Substitutions in a minibinder against a TlpA family reductase

A tryptophan near the N-terminus marked the binding site on the target, a TlpA family protein disulfide reductase from Maribacter litopenaei. All structures shown here, and every gain, loss or lack of change, were computational estimates rather than measurements.

Target sequence: MTWEENGERKSLSSLSGASKYLLIFWSSTCSHCLNEIPGLYDELKNIKDTEVLAVGLEDGLENWKKTIPRLADFHHAIALEKWDSPYVQTFAIQQTPTYFILDENKRILDRPESAEKVLEYLKKH

Starting binder, 73 residues: GFNGYLNLERFREPSDLKRFLEERVREFKREGVSKEERERYLERQFEVLDFLFGISREEFRRVLEEAYKKYGL

The binder's second helix lay against the target's Trp3, Leu53, Val55, Tyr87 and Phe91, while its N-terminal loop ran past the target's Gln89 and Thr90. Each mutant was built on, and compared with, the current lead, initially the starting binder. Substituted residues below are the binder's, and the partners they touched are the target's.

1. The first mutant combined Arg12→Tyr and Glu47→Tyr. Arg12 had rested against the like-charged Arg107, while Glu47 had hydrogen-bonded to Met1 and Tyr87 near Glu81. The pair was predicted to be strongly deleterious. No reliable complex emerged, so removing two like-charge pairings evidently did not offset the cost, perhaps that of losing Glu47's hydrogen bonds.

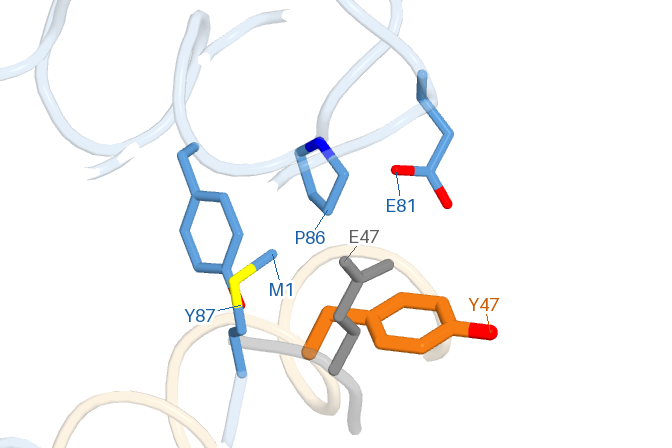
Glu47→Tyr beside target Met1, Glu81, Pro86 and Tyr87, with the old side chain gray, the new one orange and target residues blue. In every panel, a dashed line is a polar contact in that particular model; the text follows the consensus of the predictions, so the two can differ.

2. Tyr5→Thr changed a loop residue that grazed Gln89, and Leu52→Met a helix residue whose backbone bonded to Ser13. Predicted to be beneficial, this mutant became the current lead. Thr5 hydrogen-bonded to Gln89, and the flexible Met52 packed against hydrophobic Leu12 and Phe91. Either contact could have helped.

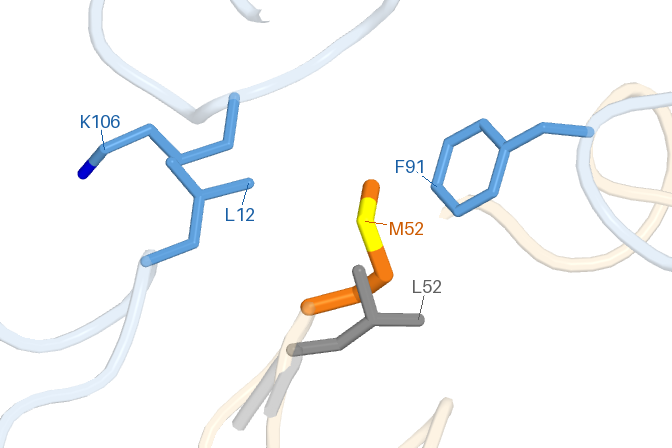
Leu52→Met with target Leu12, Phe91 and Lys106.

3. Ser56→Thr altered a loop position with no persistent target contact. The predicted effect was neutral, and the substitution was not kept. Threonine only brushed Arg9, probably too lightly to matter.

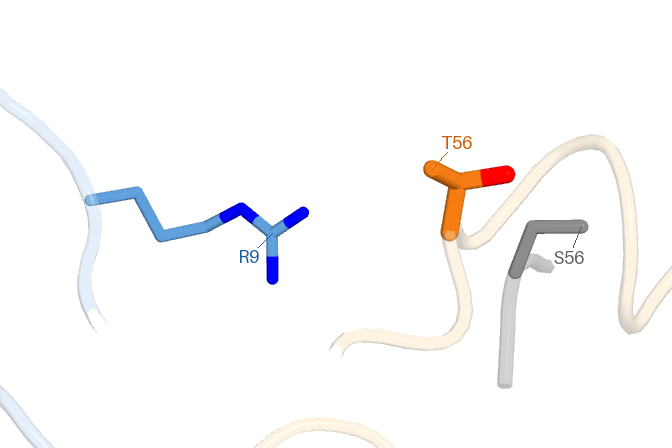
Ser56→Thr with target Arg9.

4. Ser56→Thr returned alongside Asn3→Lys and Gly4→Ala. Asn3 had bonded to Gln89 through its backbone, and Gly4 had skimmed that residue. The set was predicted to be beneficial and was carried forward. Contacts at these positions stayed the same, though binder Glu47 gained packing against Met1. Alanine may have stiffened the loop, but its contribution was not isolated.

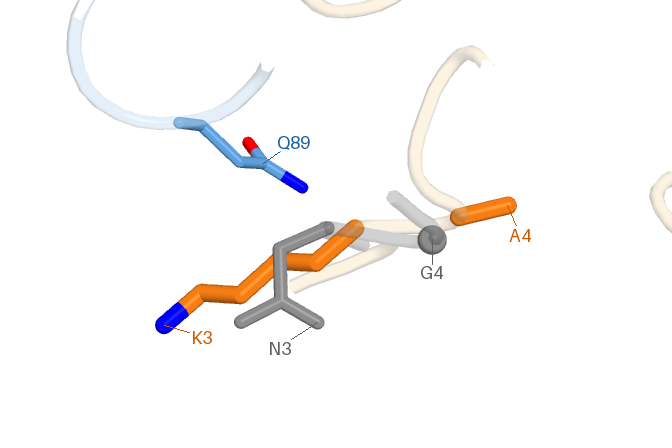
Asn3→Lys and Gly4→Ala with target Gln89.

5. Asp50→Trp, Phe51→Ile and Phe53→Tyr came together. Asp50 had formed a salt bridge with Arg9, and Phe53 a backbone bond to Ser13. Phe51 had filled a pocket lined by Met1, Trp3, Leu12, Leu53, Val55, Tyr87 and Phe91. The prediction was severely deleterious, with no dependable binding mode. Losing the salt bridge or the ring in the pocket could each have contributed.

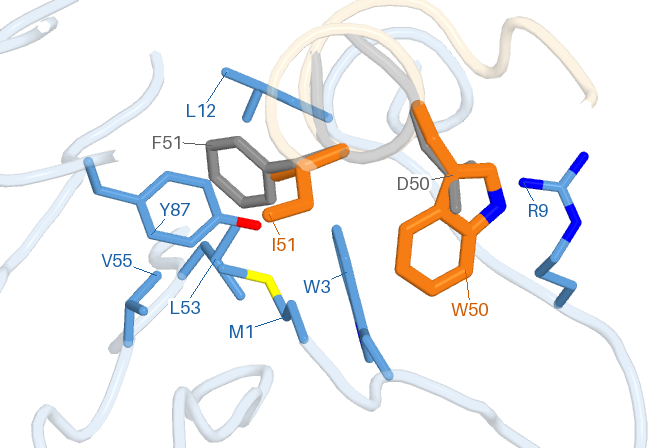
Phe51→Ile and Asp50→Trp overlaid on the earlier pose, with target Trp3, Arg9, Leu12 and Tyr87.

6. Arg12→Lys, Glu47→Lys and Phe51→Ser changed the residues facing Arg107, Tyr87 and the pocket, respectively. This too was predicted to be highly deleterious, and the binder could not be placed reliably. Serine would probably have left the pocket empty, and lysine could not have accepted hydrogen bonds as glutamate did.

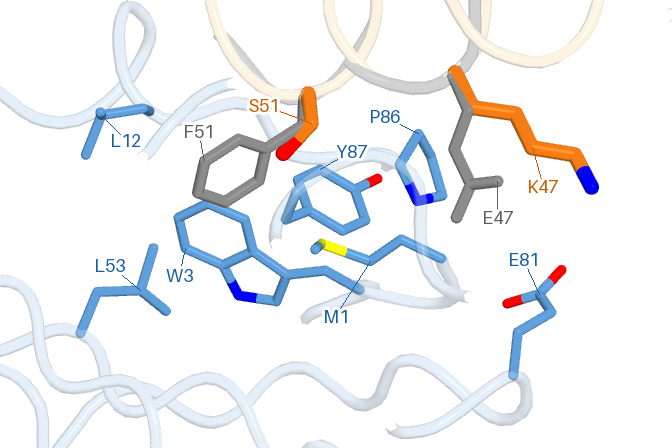
Phe51→Ser and Glu47→Lys overlaid on the earlier pose, with target Met1, Trp3, Glu81 and Tyr87.

7. Lys3→Asn and Ala4→Tyr, both beside Gln89, accompanied Asp50→Arg at the salt bridge to Arg9. A large deleterious effect was predicted, without a credible complex. Repulsion between the two arginines was one plausible cause, and added bulk in the loop another.

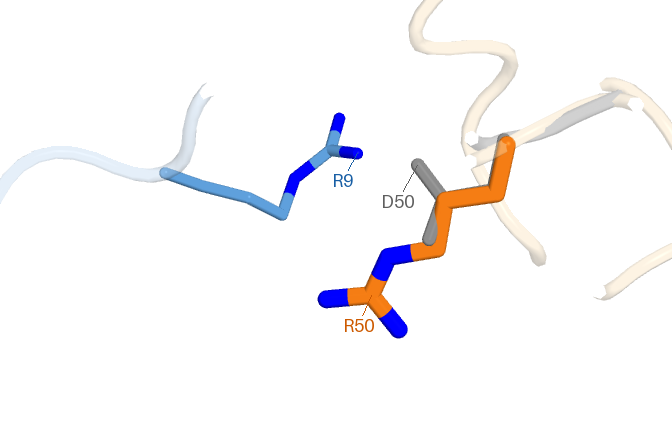
Asp50→Arg overlaid on the earlier pose, with target Arg9.

8. Asp50→Glu lengthened the acid paired with Arg9 by one carbon. It was predicted to be beneficial and entered the current lead. Glu50 gave up the salt bridge, instead hydrogen-bonding to the Met1 backbone and packing against Thr2. Backbone bonds to Met1 and Ser13 rearranged, and binder Phe51 lost touch with Phe91. The longer reach apparently suited the target's N-terminus.

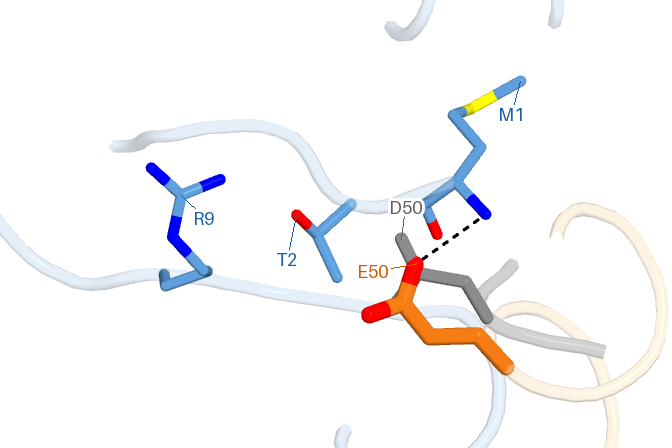
Asp50→Glu with target Met1, Thr2 and Arg9.

9. Met52→Val shortened the side chain lying against Leu12 and Phe91. The change was predicted to be strongly deleterious. Valine kept Phe91 and made a backbone bond to Ser13 but lost Leu12. Binder Glu47 lost its side-chain contacts with Tyr87, although Glu50 paired with Arg9. A short, β-branched residue probably reseated the helix less favorably.

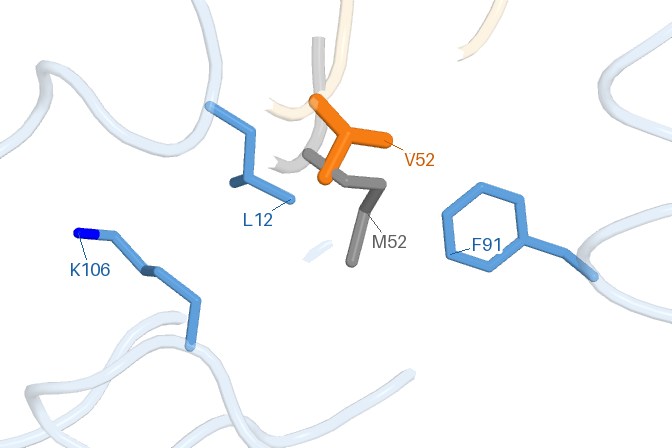
Met52→Val with target Leu12, Phe91 and Lys106.

10. Phe51→Tyr added a hydroxyl to the ring enclosed by Trp3, Leu53, Val55 and their neighbors. This single atom was predicted to be severely deleterious, leaving no trustworthy complex. The largely nonpolar pocket likely offered a buried hydroxyl neither room nor a partner.

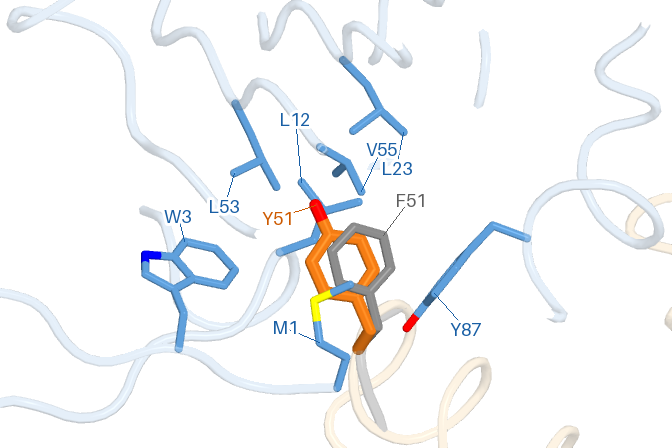
Phe51→Tyr overlaid on the earlier pose, with target Trp3, Leu23, Leu53 and Val55.

11. Leu6→Met and Leu8→Gln changed loop residues resting on Thr90, with Leu8 also on Phe91, while Phe51→Leu changed the pocket residue. Together they were predicted to be very deleterious, and binding geometry was uncertain. Both a polar residue against Phe91 and a smaller one in the pocket could have weakened hydrophobic packing.

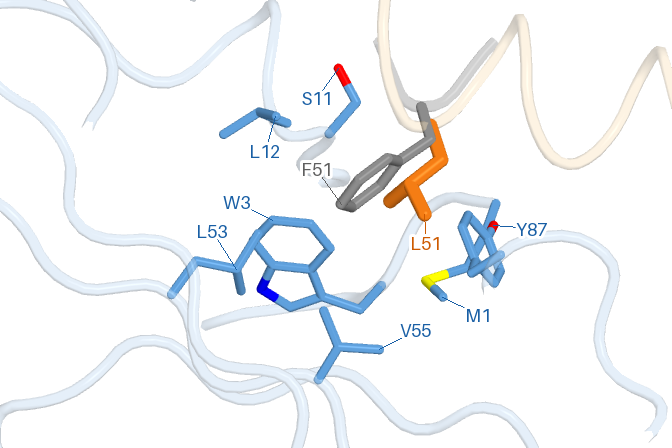
Phe51→Leu overlaid on the earlier pose, with target Trp3, Leu12, Leu53 and Tyr87.

12. This mutant carried Arg44→Asn, Val48→Ile and Phe51→Met. Arg44 had bonded to the Asp84 backbone and touched Pro86, Val48 had sat against Pro86, Tyr87 and Thr90, and Phe51 had occupied the pocket. The predicted result was strongly deleterious. Without a reliable complex, no single cause stood out, though methionine lacked the flat ring and asparagine lacked arginine's reach.

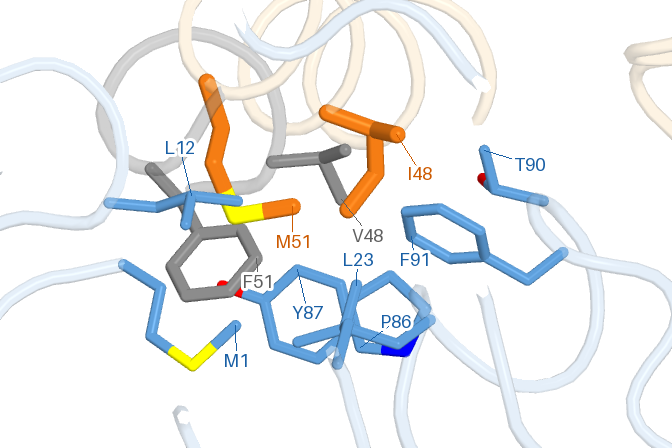
Phe51→Met and Val48→Ile with target Leu12, Pro86, Tyr87 and Thr90.

13. Glu50→Tyr replaced the acid touching Met1 and Thr2, and Phe51→Leu again changed the pocket residue. The combination was predicted to be highly deleterious, with no settled placement. Leucine's second such showing suggested an underfilled pocket, but it was never tested alone.

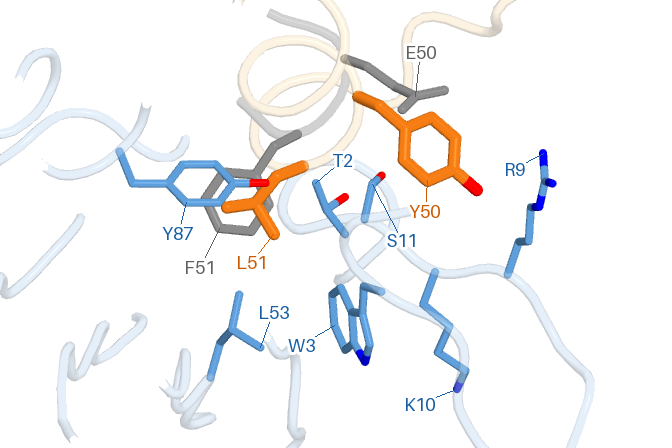
Phe51→Leu and Glu50→Tyr with target Thr2, Trp3, Arg9 and Tyr87.

14. Val48→Gln put a longer, polar side chain where valine had met Pro86, Tyr87 and Thr90. On its own it was predicted to be strongly deleterious, and no convincing complex formed. This patch probably required compact, nonpolar packing.

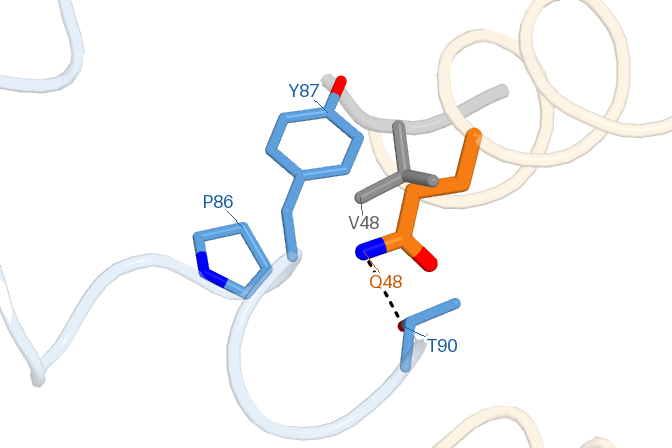
Val48→Gln with target Pro86, Tyr87 and Thr90.

15. Arg61→Asn lay in the third helix, where arginine had made no lasting target contact. The substitution was predicted to be beneficial and joined the current lead. Asn61 also stayed clear of the target. Binder Glu50 gained packing against Met1 and Phe51 lost a backbone bond to Ser13, but these shifts did not explain the gain.

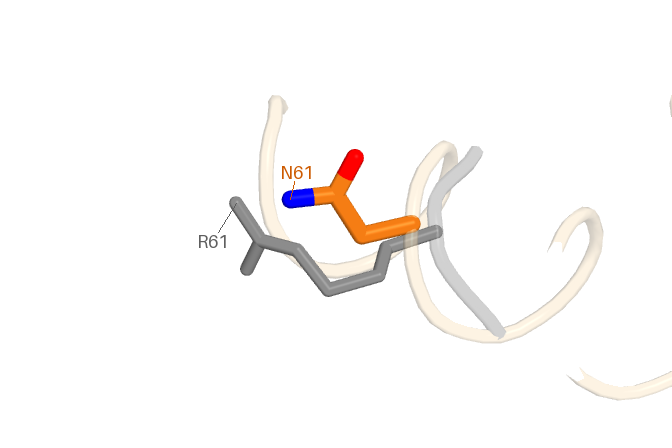
Arg61→Asn, with no target residue near enough to draw.

16. Arg12→Phe replaced the residue packed against and backbone-bonded to Arg107, and Phe51→Trp enlarged the pocket ring. A strongly deleterious effect was predicted. Phe12 kept only the packing. Trp51 made new contacts, including Thr2, Lys10 and Leu23, but lost Met1 and Trp3, and binder Thr5 lost its bond to Gln89. The larger ring may have displaced the binder, though Phe12 could also have contributed.

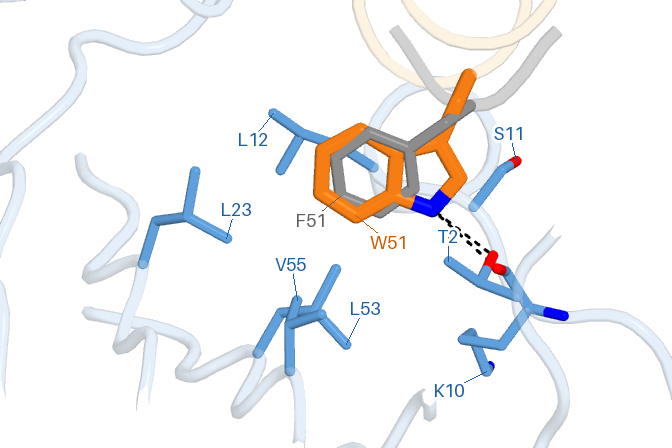
Phe51→Trp with target Thr2, Lys10, Leu12, Leu23 and Leu53.

17. Lys3→Asn and Thr5→Tyr restored starting residues at positions hydrogen-bonded to Gln89, while Arg10→Leu changed one without a stable contact. The mutant was predicted to be deleterious, though less so than the other setbacks. Asn3 added a side-chain bond to Gln89, and Leu10 stayed off the target. Tyr5 traded threonine's hydrogen bond for packing against Gln89 and Thr90, possibly a poor exchange.

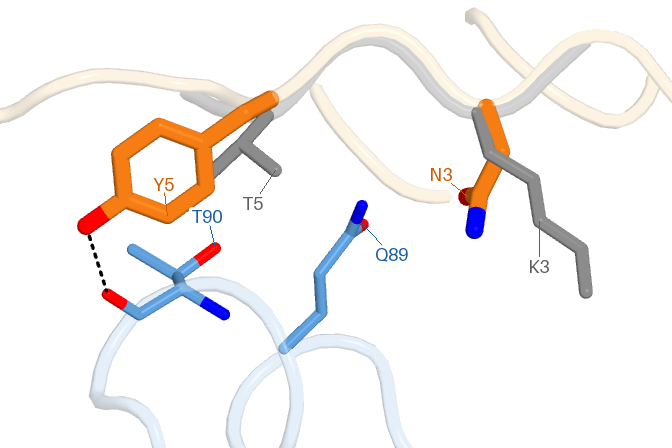
Thr5→Tyr and Lys3→Asn with target Gln89 and Thr90.

18. Leu8→Phe enlarged the residue on Thr90 and Phe91, and Glu47→Pro replaced the one engaging Met1, Pro86 and Tyr87. The pair was predicted to be severely deleterious. Phe8 kept both partners, but Pro47 lost Tyr87, the binder's loop lost its bonds to Gln89, and Phe51 exchanged Trp3 for Phe91. Proline, lacking both a carboxylate and a backbone NH, plausibly disturbed the helix and its anchoring.

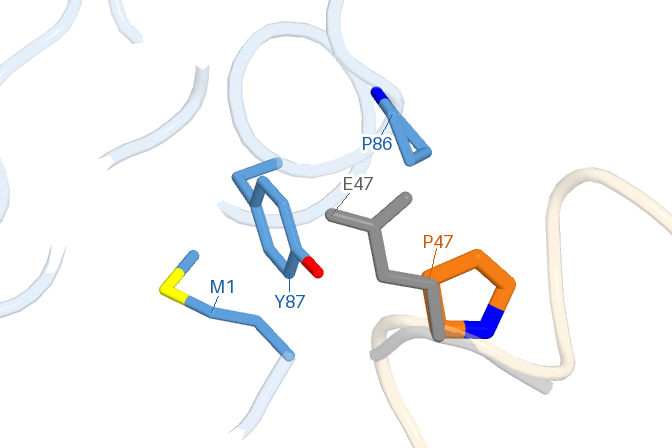
Glu47→Pro with target Met1, Pro86 and Tyr87.

19. Leu6→Asp and Phe53→Arg put charges where leucine had packed against Thr90 and phenylalanine had grazed Ser13. The prediction was strongly deleterious, with no reliable placement. Aspartate may have spoiled the Thr90 packing, or arginine the binder's own fold.

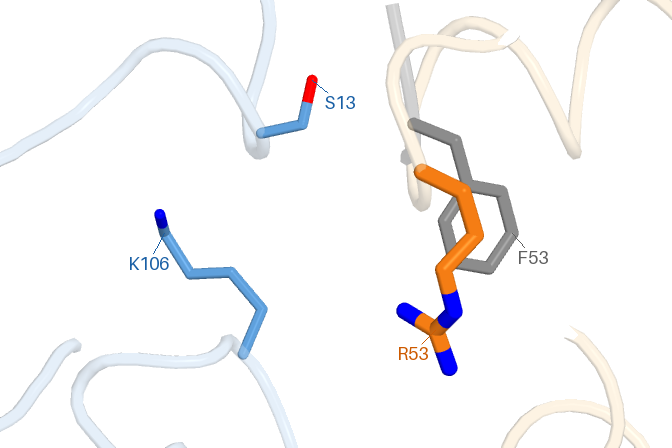
Phe53→Arg with target Ser13 and Lys106.

Mutant 15 was the best design overall, predicted to be far better than the start and with a confidently modelled interface. It carried Asn3→Lys, Gly4→Ala, Tyr5→Thr, Asp50→Glu, Leu52→Met, Ser56→Thr and Arg61→Asn.

Final binder: GFKATLNLERFREPSDLKRFLEERVREFKREGVSKEERERYLERQFEVLEFMFGITREEFNRVLEEAYKKYGL

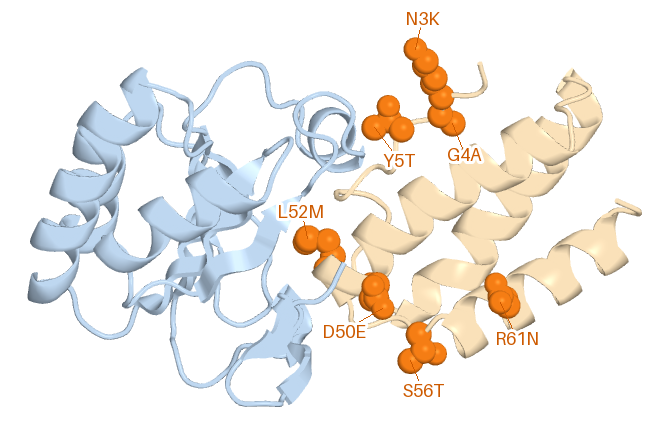
The final complex, with the target pale blue, the binder pale orange and side chains differing from the start as orange spheres.

The predictions favored a helix presenting phenylalanine at binder position 51 to the target's Trp3 pocket. Every replacement there fared badly, although only tyrosine was tested alone. Around it they favored compact, nonpolar Val48 against target Pro86, Tyr87 and Thr90, and long, flexible Met52 against target Leu12 and Phe91. Glutamates at binder positions 47 and 50 suited the target's Tyr87 and N-terminus, and a salt bridge to its Arg9 was dispensable.

With support only from combined substitutions, they also favored a small hydrogen-bonding residue at binder position 5 facing target Gln89, leucines at 6 and 8 over target Thr90, and arginines at 12 and 44. The clearest things to avoid were a hydroxyl on ring 51, a long polar side chain at 48 and a short branched one at 52. Less certainly, the predictions disfavored resizing residue 51, removing either acid, or making the loop's leucine positions polar.